Substitutions in a nanobody against an Echinicola DUF6922 protein

The target is a DUF6922 domain-containing protein from Echinicola: MKPIKSNTTYPNLPQRLFWDFDFDKLDWDKSYRTVIERVIERGTKTEWTEMTRYYGKNLIKSTLKNEINYLPKYAIDLVEQNFGLKRTQLKCYKKTQSRHQHWL

The starting nanobody, numbered sequentially along its chain, is: QVQLQESGGGLVQAGGSLRLSCAASGSTDGIAIMGWYRQAPGKEREFVAGITRDGKAKYADSVKGRFTISRDNAKNTVYLQMNSLKPEDTAVYYCAVTFGRYIDSVDVREEDYFYWGQGTQVTVSS

A model of the two together, with the target as the first chain:
């Protein structure tokens, strides 16, 4: 874990989560969908806290409801517990419940 | 939701052995580190041992050589074999888990753990 920052031009998140980016050039504001998805799937609880500090709960909730297409089941459970959302409100969950997936 | 259930605690004489188990149930797919912590009366909770999905283990200095952590990924269960027990090992032992599918180091802090068990009492009498 990196030291705690008191002034945040960017979130204090580790390069290990973003191995496939040029980390020094990562635009945290434009890449919020990717960062949120990445932290929720792969982050520790402390990294969840830092993501929430930087983006705020409202942006994270909106992103989960409207923009994130896939999360594994354990991550859906964590999202419900930590953000007070129901899985039926999540885009990723609504997509898996599509009637097109039940062709007989 | 993950539920953690510890078992195997009890009363044992100094020099004896106990084996703790902790089974994880529920949405266990993303469990990365499984760890053991302990808390003696009037003390802060302290790290005992942790193990990665691929079996890399770390121990507190006070238990090295006496305790062995192991893990059965198919059962989502972590074990703590405690040998050569001392009265100083008396504590409530807690199982804990982190999430994050690709965490491959036990260098996590206590606050990084998402779920904790209820604990199991270990009492070592002289």
């Amino acid at each position: 874990m990196k030291p705690i920052k008191s002034n945040t031009t960017y979130p204090n998140l580790p390069q290990r989560l973003f191995w496939d980016f040029d980390f020094d050039k990562l635009d945290w504001d434009k890449s919020y969908r990717t960062v949120i998805e990445r932290v929720i799937e792969r982050g520790t609880k402390t990294e969840w806290t830092e993501m929430t500090r930087y983006y705020g709960k409202n942006l994270i909730k909106s992103t989960l409801k409207n923009e994130i297409n896939y999360l594994p089941k354990y991550a859906i459970d964590l999202v419900e517990q930590n953000f007070g959302l129901k899985r039926t409100q999540l885009k990723c969950y609504k997509k898996t419940q599509s009637r097109h997936q039940h062709w007989l | 939701q993950v539920q953690l259930q510890e078992s195997g605690g009890g009363l044992v004489q100094a020099g004896g052995s106990l084996r703790l188990s902790c089974a994880a149930s529920g949405s266990t797919d993303g469990i990365a580190i499984m760890g053991w912590y302990r808390q003696a009366p009037g003390k802060e909770r302290e790290f005992v041992a942790g193990i990665t999905r691929d079996g890399k283990a770390k121990y507190a200095d006070s238990v090295k050589g006496r305790f062995t952590i192991s893990r059965d990924n198919a059962k989502n269960t972590v074990y703590l074999q405690m040998n050569s027990l001392k009265p100083e090992d008396t504590a409530v032992y807690y199982c804990a888990v982190t999430f994050g599918r690709y965490i491959d180091s036990v260098d996590v802090r206590e606050e990084d753990y998402f779920y904790w068990g209820q604990g199991t009492q270990v009492t070592v009498s002289s």

All structures here are modeled, so every effect on binding is a prediction rather than a measurement.

For the D112W mutant, predicted binding strength shrinks sharply. Asp112, in the binder's CDR3, hydrogen-bonds to target Thr44 and Thr46, and with tryptophan there the complex cannot be modeled reliably. A bulky indole probably cannot replace a small carboxylate that accepts hydrogen bonds. The starting design remains the incumbent, the best design so far.

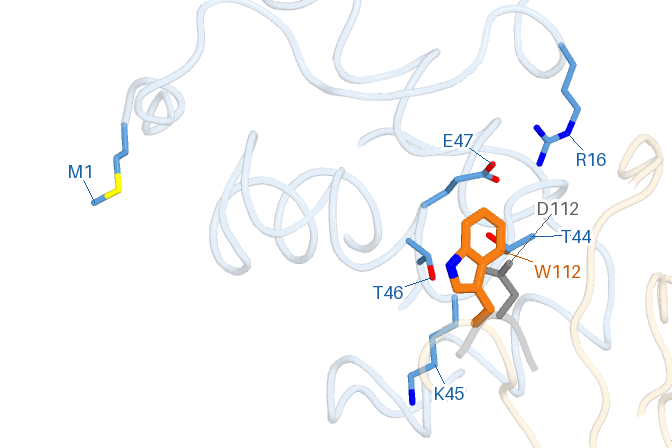
D112W near target Thr44, Lys45 and Thr46, with the old side chain gray, the new one orange and target residues blue. Dashes in these pictures mark polar contacts in a single prediction; the text counts only contacts that most of the models share.

Judged against the incumbent, the F114H mutant's predicted hold is far looser. Phe114 in CDR3 rests against target Thr44, Lys45, Trp48 and Leu78, whereas the histidine mutant finds no dependable placement. In this background, a smaller, more polar ring may cover that patch too poorly.

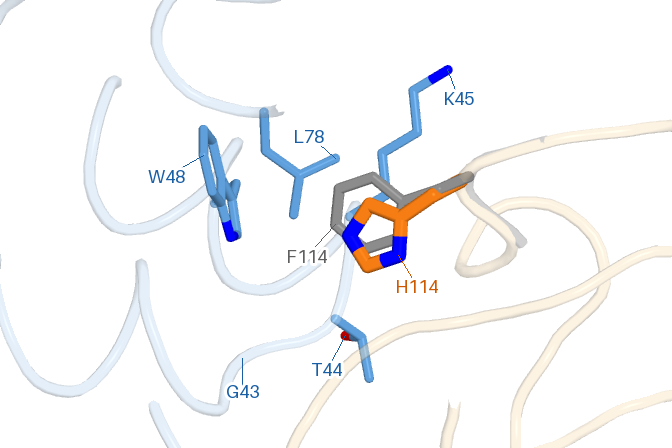
F114H beside target Thr44, Lys45, Trp48 and Leu78.

The model says F99Y leaves the interface about as strong as before. Either ring at this CDR3 position lies against target Tyr74 and Leu78. The added hydroxyl gains no partner, and Phe99 stays.

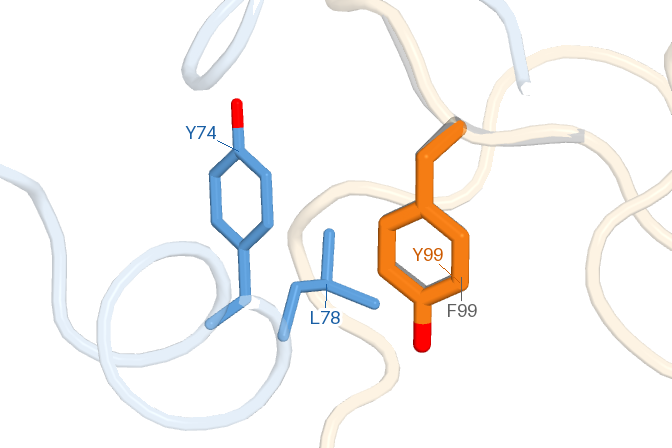
F99Y with target Tyr74 and Leu78.

With G30M, computed binding falls steeply. Gly30 in CDR1 only grazes target Tyr74, and the mutant has no trustworthy binding position. Methionine may need room that is unavailable, or the loop may depend on glycine's flexibility.

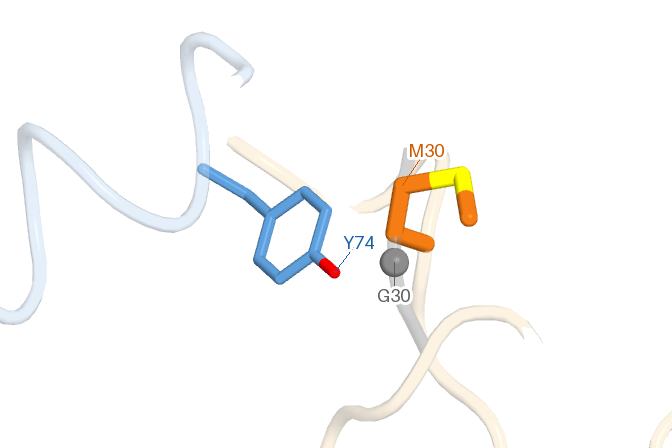
G30M next to target Tyr74.

The Y102F/Y113F mutant is predicted to hold more loosely than the incumbent. In CDR3, Tyr102 leans on target Arg42, while Tyr113 just brushes target Lys45. Each loses only a hydroxyl, yet the binder's placement becomes uncertain. These contacts do not explain the loss or show which substitution is responsible.

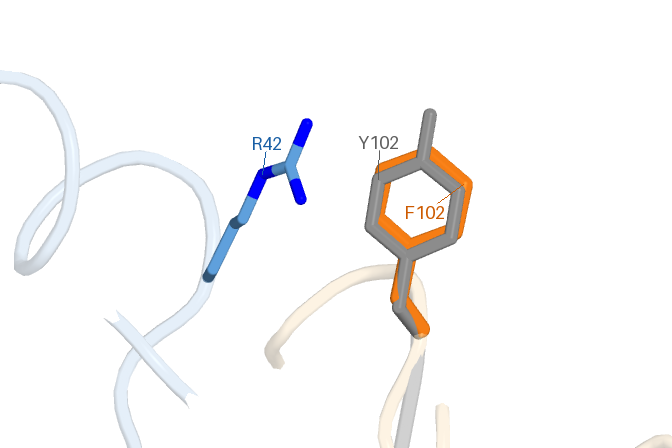
Y102F with target Arg42.

The model says S27R/F114N greatly weakens the interface. Ser27 in CDR1 hydrogen-bonds to target Lys73 and Asp77 and touches Tyr74, and the mutant yields no reliable complex. A long, positive arginine near Lys73 could be costly, as could trading the binder's Phe114 ring for a small amide.

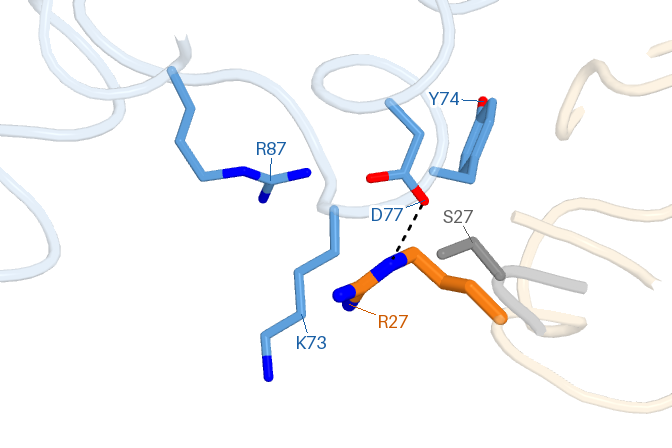
S27R among target Lys73, Tyr74 and Asp77.

For F99M, predicted binding strength grows substantially. Methionine keeps the phenylalanine's contacts with target Tyr74 and Leu78, and binder Asp29 now also settles against Tyr74. A flexible hydrophobic chain may fit here better than either rigid ring tried. This mutant becomes the incumbent.

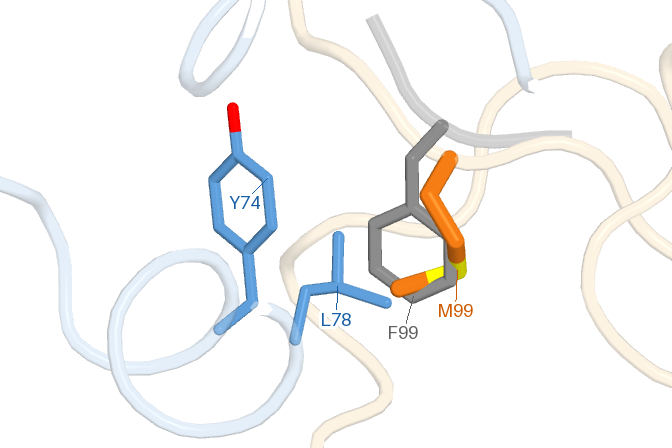
F99M against target Tyr74 and Leu78.

Relative to that incumbent, Y102G has a firmer predicted hold. The tyrosine's packing on target Arg42 gives way to faint contact with Arg16 and Arg42. Binder Arg101 gains a salt bridge to target Glu41, while binder Asp29 and Glu111 lose their packing on target Tyr74 and Thr46, respectively. Glycine may let CDR3 settle differently, and it is carried forward.

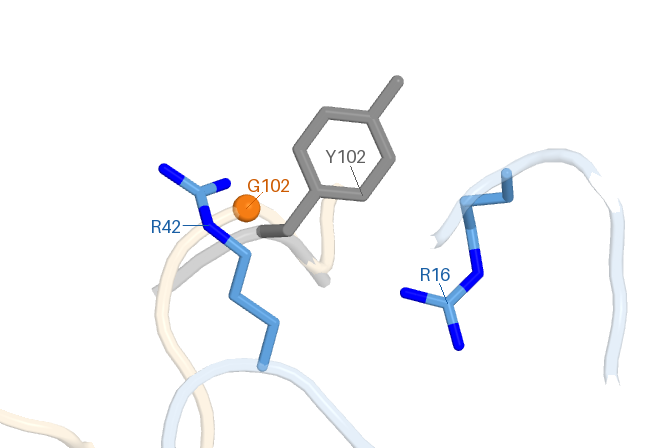
Y102G near target Arg16 and Arg42.

The model says Y113D severely weakens the interface. Binder Tyr113 hardly reaches target Lys45, yet aspartate leaves no credible bound arrangement. So slight a contact cannot account for this, although the ring might support the shape of CDR3.

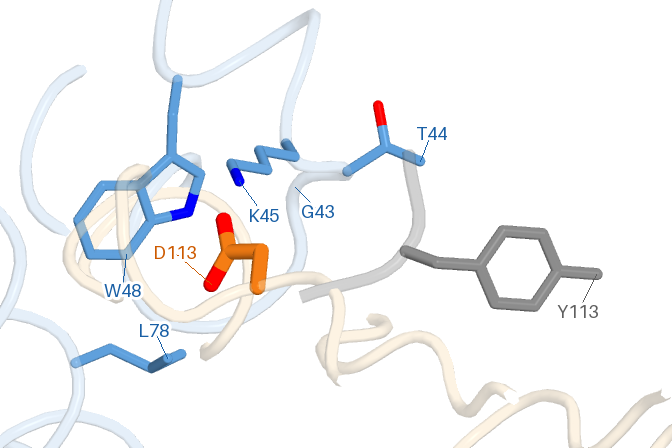
Y113D laid onto the earlier design's pose, near target Thr44, Lys45 and Trp48.

For D29N/R109K/F114E, expected binding drops a long way. The binder shifts, and Glu114 keeps target Lys45 but loses the phenylalanine's contacts with Trp48 and Leu78. Binder Lys109 gives up the arginine's hydrogen bond to target Thr46, Asn29 makes no lasting contact, and binder Gln1 and Ser27 lose their hydrogen bonds to target Asp77. Binder Asp104 gains a salt bridge to target Arg42, but binder Asp112 comes close to the like-charged target Glu47. A charge on the hydrophobic patch is a plausible culprit, though it is not tested alone.

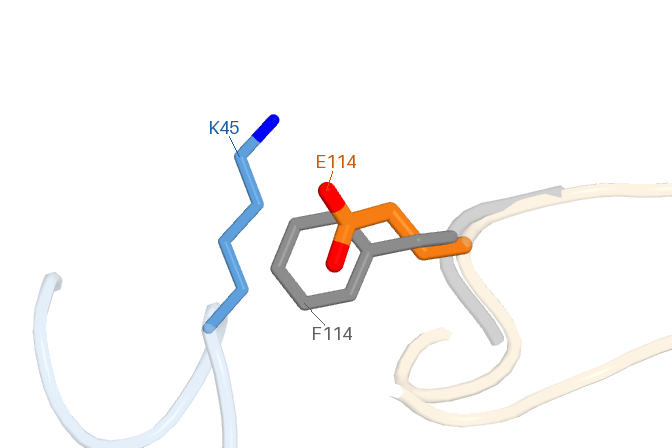
F114E with target Lys45, the old binder laid onto the new pose.

Against the incumbent, the predicted hold of R101E is neither firmer nor looser. This CDR3 substitution replaces the salt bridge to target Glu41 with neighboring negative charges, and packing moves from target Pro72 to Arg42 while staying on Tyr74. The backbone hydrogen bonds to Glu41 and Tyr74 survive, which suggests that they matter more than the charge. Arg101 is retained.

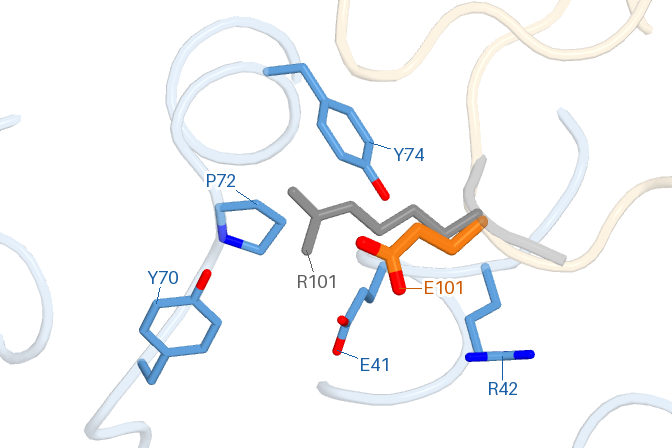
R101E among target Glu41, Arg42, Pro72 and Tyr74.

The model says G100Y weakens the interface drastically. Gly100 in CDR3 lightly touches target Glu41, Arg42 and Tyr74, and the tyrosine mutant cannot be placed with confidence. A large ring probably crowds the spot where the neighboring backbone meets the target.

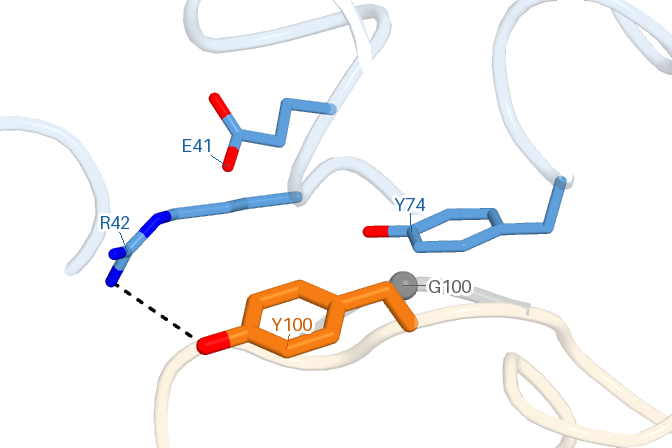
G100Y with target Glu41, Arg42 and Tyr74.

For T98V/F114H, predicted binding strength grows. Neither threonine nor valine at binder position 98 makes steady contact with the target. His114 keeps target Lys45 and Leu78 but loses Trp48, binder Met99 leaves Leu78, and binder Asp112 loses its hydrogen bond to target Thr44. These losses do not explain the gain. F114H alone fared very badly in the starting design, so its effect seems to depend on context, which now includes Val98, Met99 and Gly102. The pair enters the incumbent.

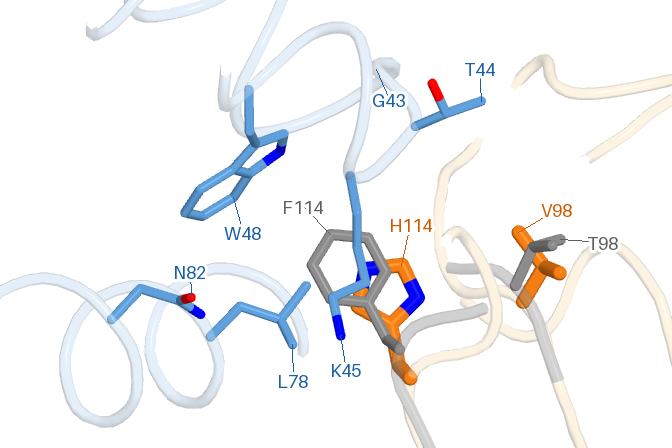
F114H and T98V, with target Lys45, Trp48 and Leu78.

The R109Y mutant's computed hold matches the incumbent's. Arg109 in CDR3 now only skims target Thr46, and tyrosine lies more fully against it. The extra contact brings no evident benefit, so arginine stays.

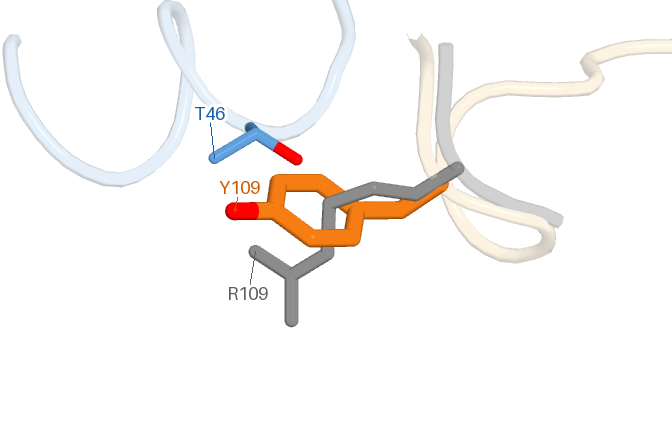
R109Y beside target Thr46.

The model says Y113F leaves the interface intact, and the incumbent is unchanged. Both rings make only glancing contact with target Lys45. The hydroxyl appears dispensable here, while the earlier aspartate result suggests that the ring is not.

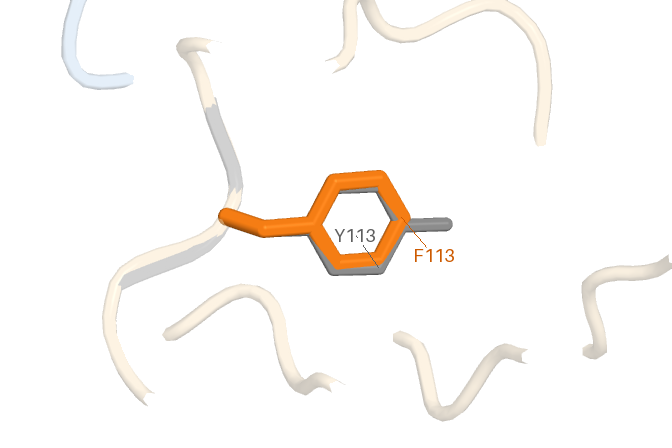
Y113F, with no target residue close enough to be drawn.

With D54S/R101H/H114W, predicted binding strengthens. Position 54 in CDR2 has no consistent target contact before or after. His101 keeps the backbone hydrogen bonds and the packing on target Pro72 and Tyr74, and exchanges the Glu41 salt bridge for a hydrogen bond and packing. Trp114 adds target Trp48 and Asn82 to Lys45 and Leu78, and binder Met99 regains Leu78. Fuller coverage of this patch is a likely contributor, but no substitution is isolated. All three are carried forward.

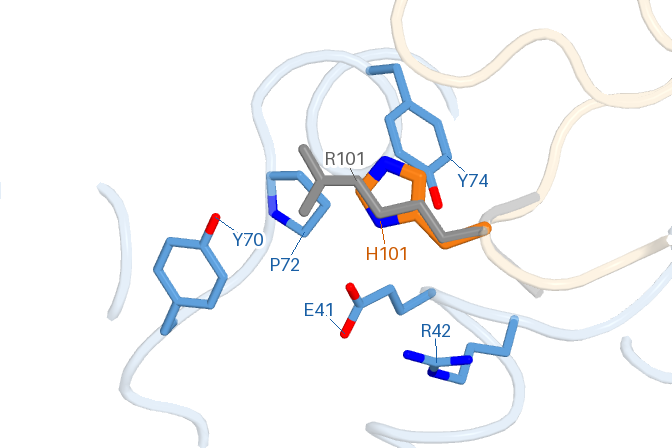
R101H among target Glu41, Arg42, Pro72 and Tyr74.

Judged against the incumbent, S27V/W114S/Y115V has a much looser predicted hold, with no dependable bound structure. Valine cannot make the side-chain hydrogen bonds that binder Ser27 offers target Lys73 and Asp77. The other substitutions remove the Trp114 ring and binder Tyr115, which packs against target Leu78 and Gln81 and hydrogen-bonds to the latter. Any of these losses could contribute.

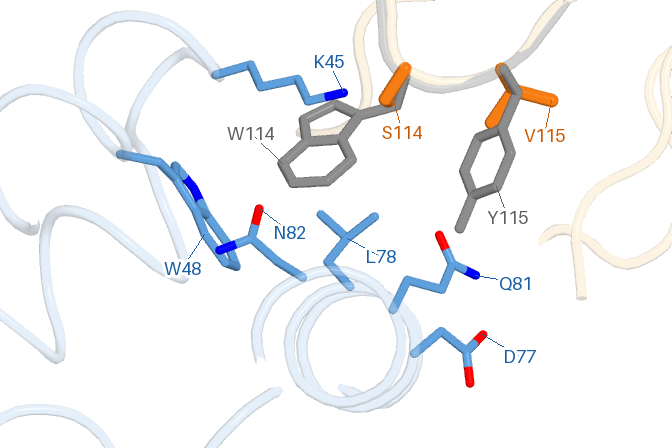
W114S and Y115V laid onto the earlier design's pose, near target Trp48, Leu78, Gln81 and Asn82.

The best design overall carries D54S/T98V/F99M/R101H/Y102G/F114W. Its interface is modeled confidently, and it is predicted to bind far better than the starting nanobody: QVQLQESGGGLVQAGGSLRLSCAASGSTDGIAIMGWYRQAPGKEREFVAGITRSGKAKYADSVKGRFTISRDNAKNTVYLQMNSLKPEDTAVYYCAVVMGHGIDSVDVREEDYWYWGQGTQVTVSS

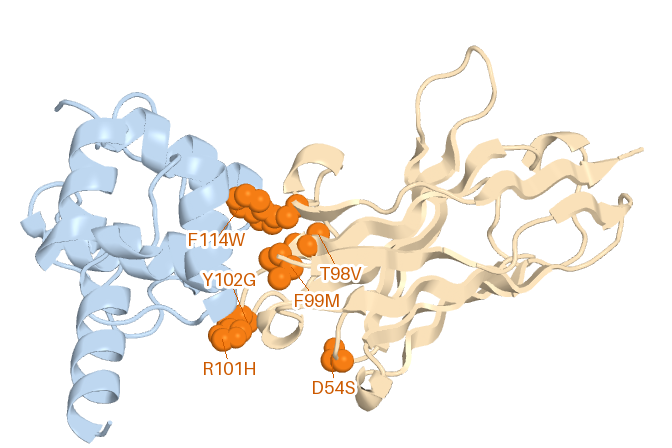
The whole final complex, with the target pale blue, the binder pale orange and side chains that differ from the start as orange spheres.

The predictions favor a binder that covers the target's Tyr74, Leu78 and Trp48 with hydrophobic side chains. Flexible methionine suits binder position 99 better than a ring. Position 114 favors an aromatic, with tryptophan reaching the most surface and histidine tolerated only in some contexts. Binder Tyr115 extends the coverage to target Gln81, and Ile103 packs against target Arg42 and Thr44.

Around this packing, the favored designs keep hydrogen bonds from binder Asp112 to the target's Lys45 backbone and Thr46, from Ser27 to target Lys73 and Asp77, and from the Gln1 backbone to Asp77. Binder position 101 grips target Glu41 and Tyr74 through its backbone and accepts varied side chains. Glycine is favored at binder positions 30, 100 and 102, and a ring at 113. The predictions argue against bulk at 30, 100 or 112, aspartate at 113, and combinations that replace Ser27 or put a small polar or acidic residue at 114.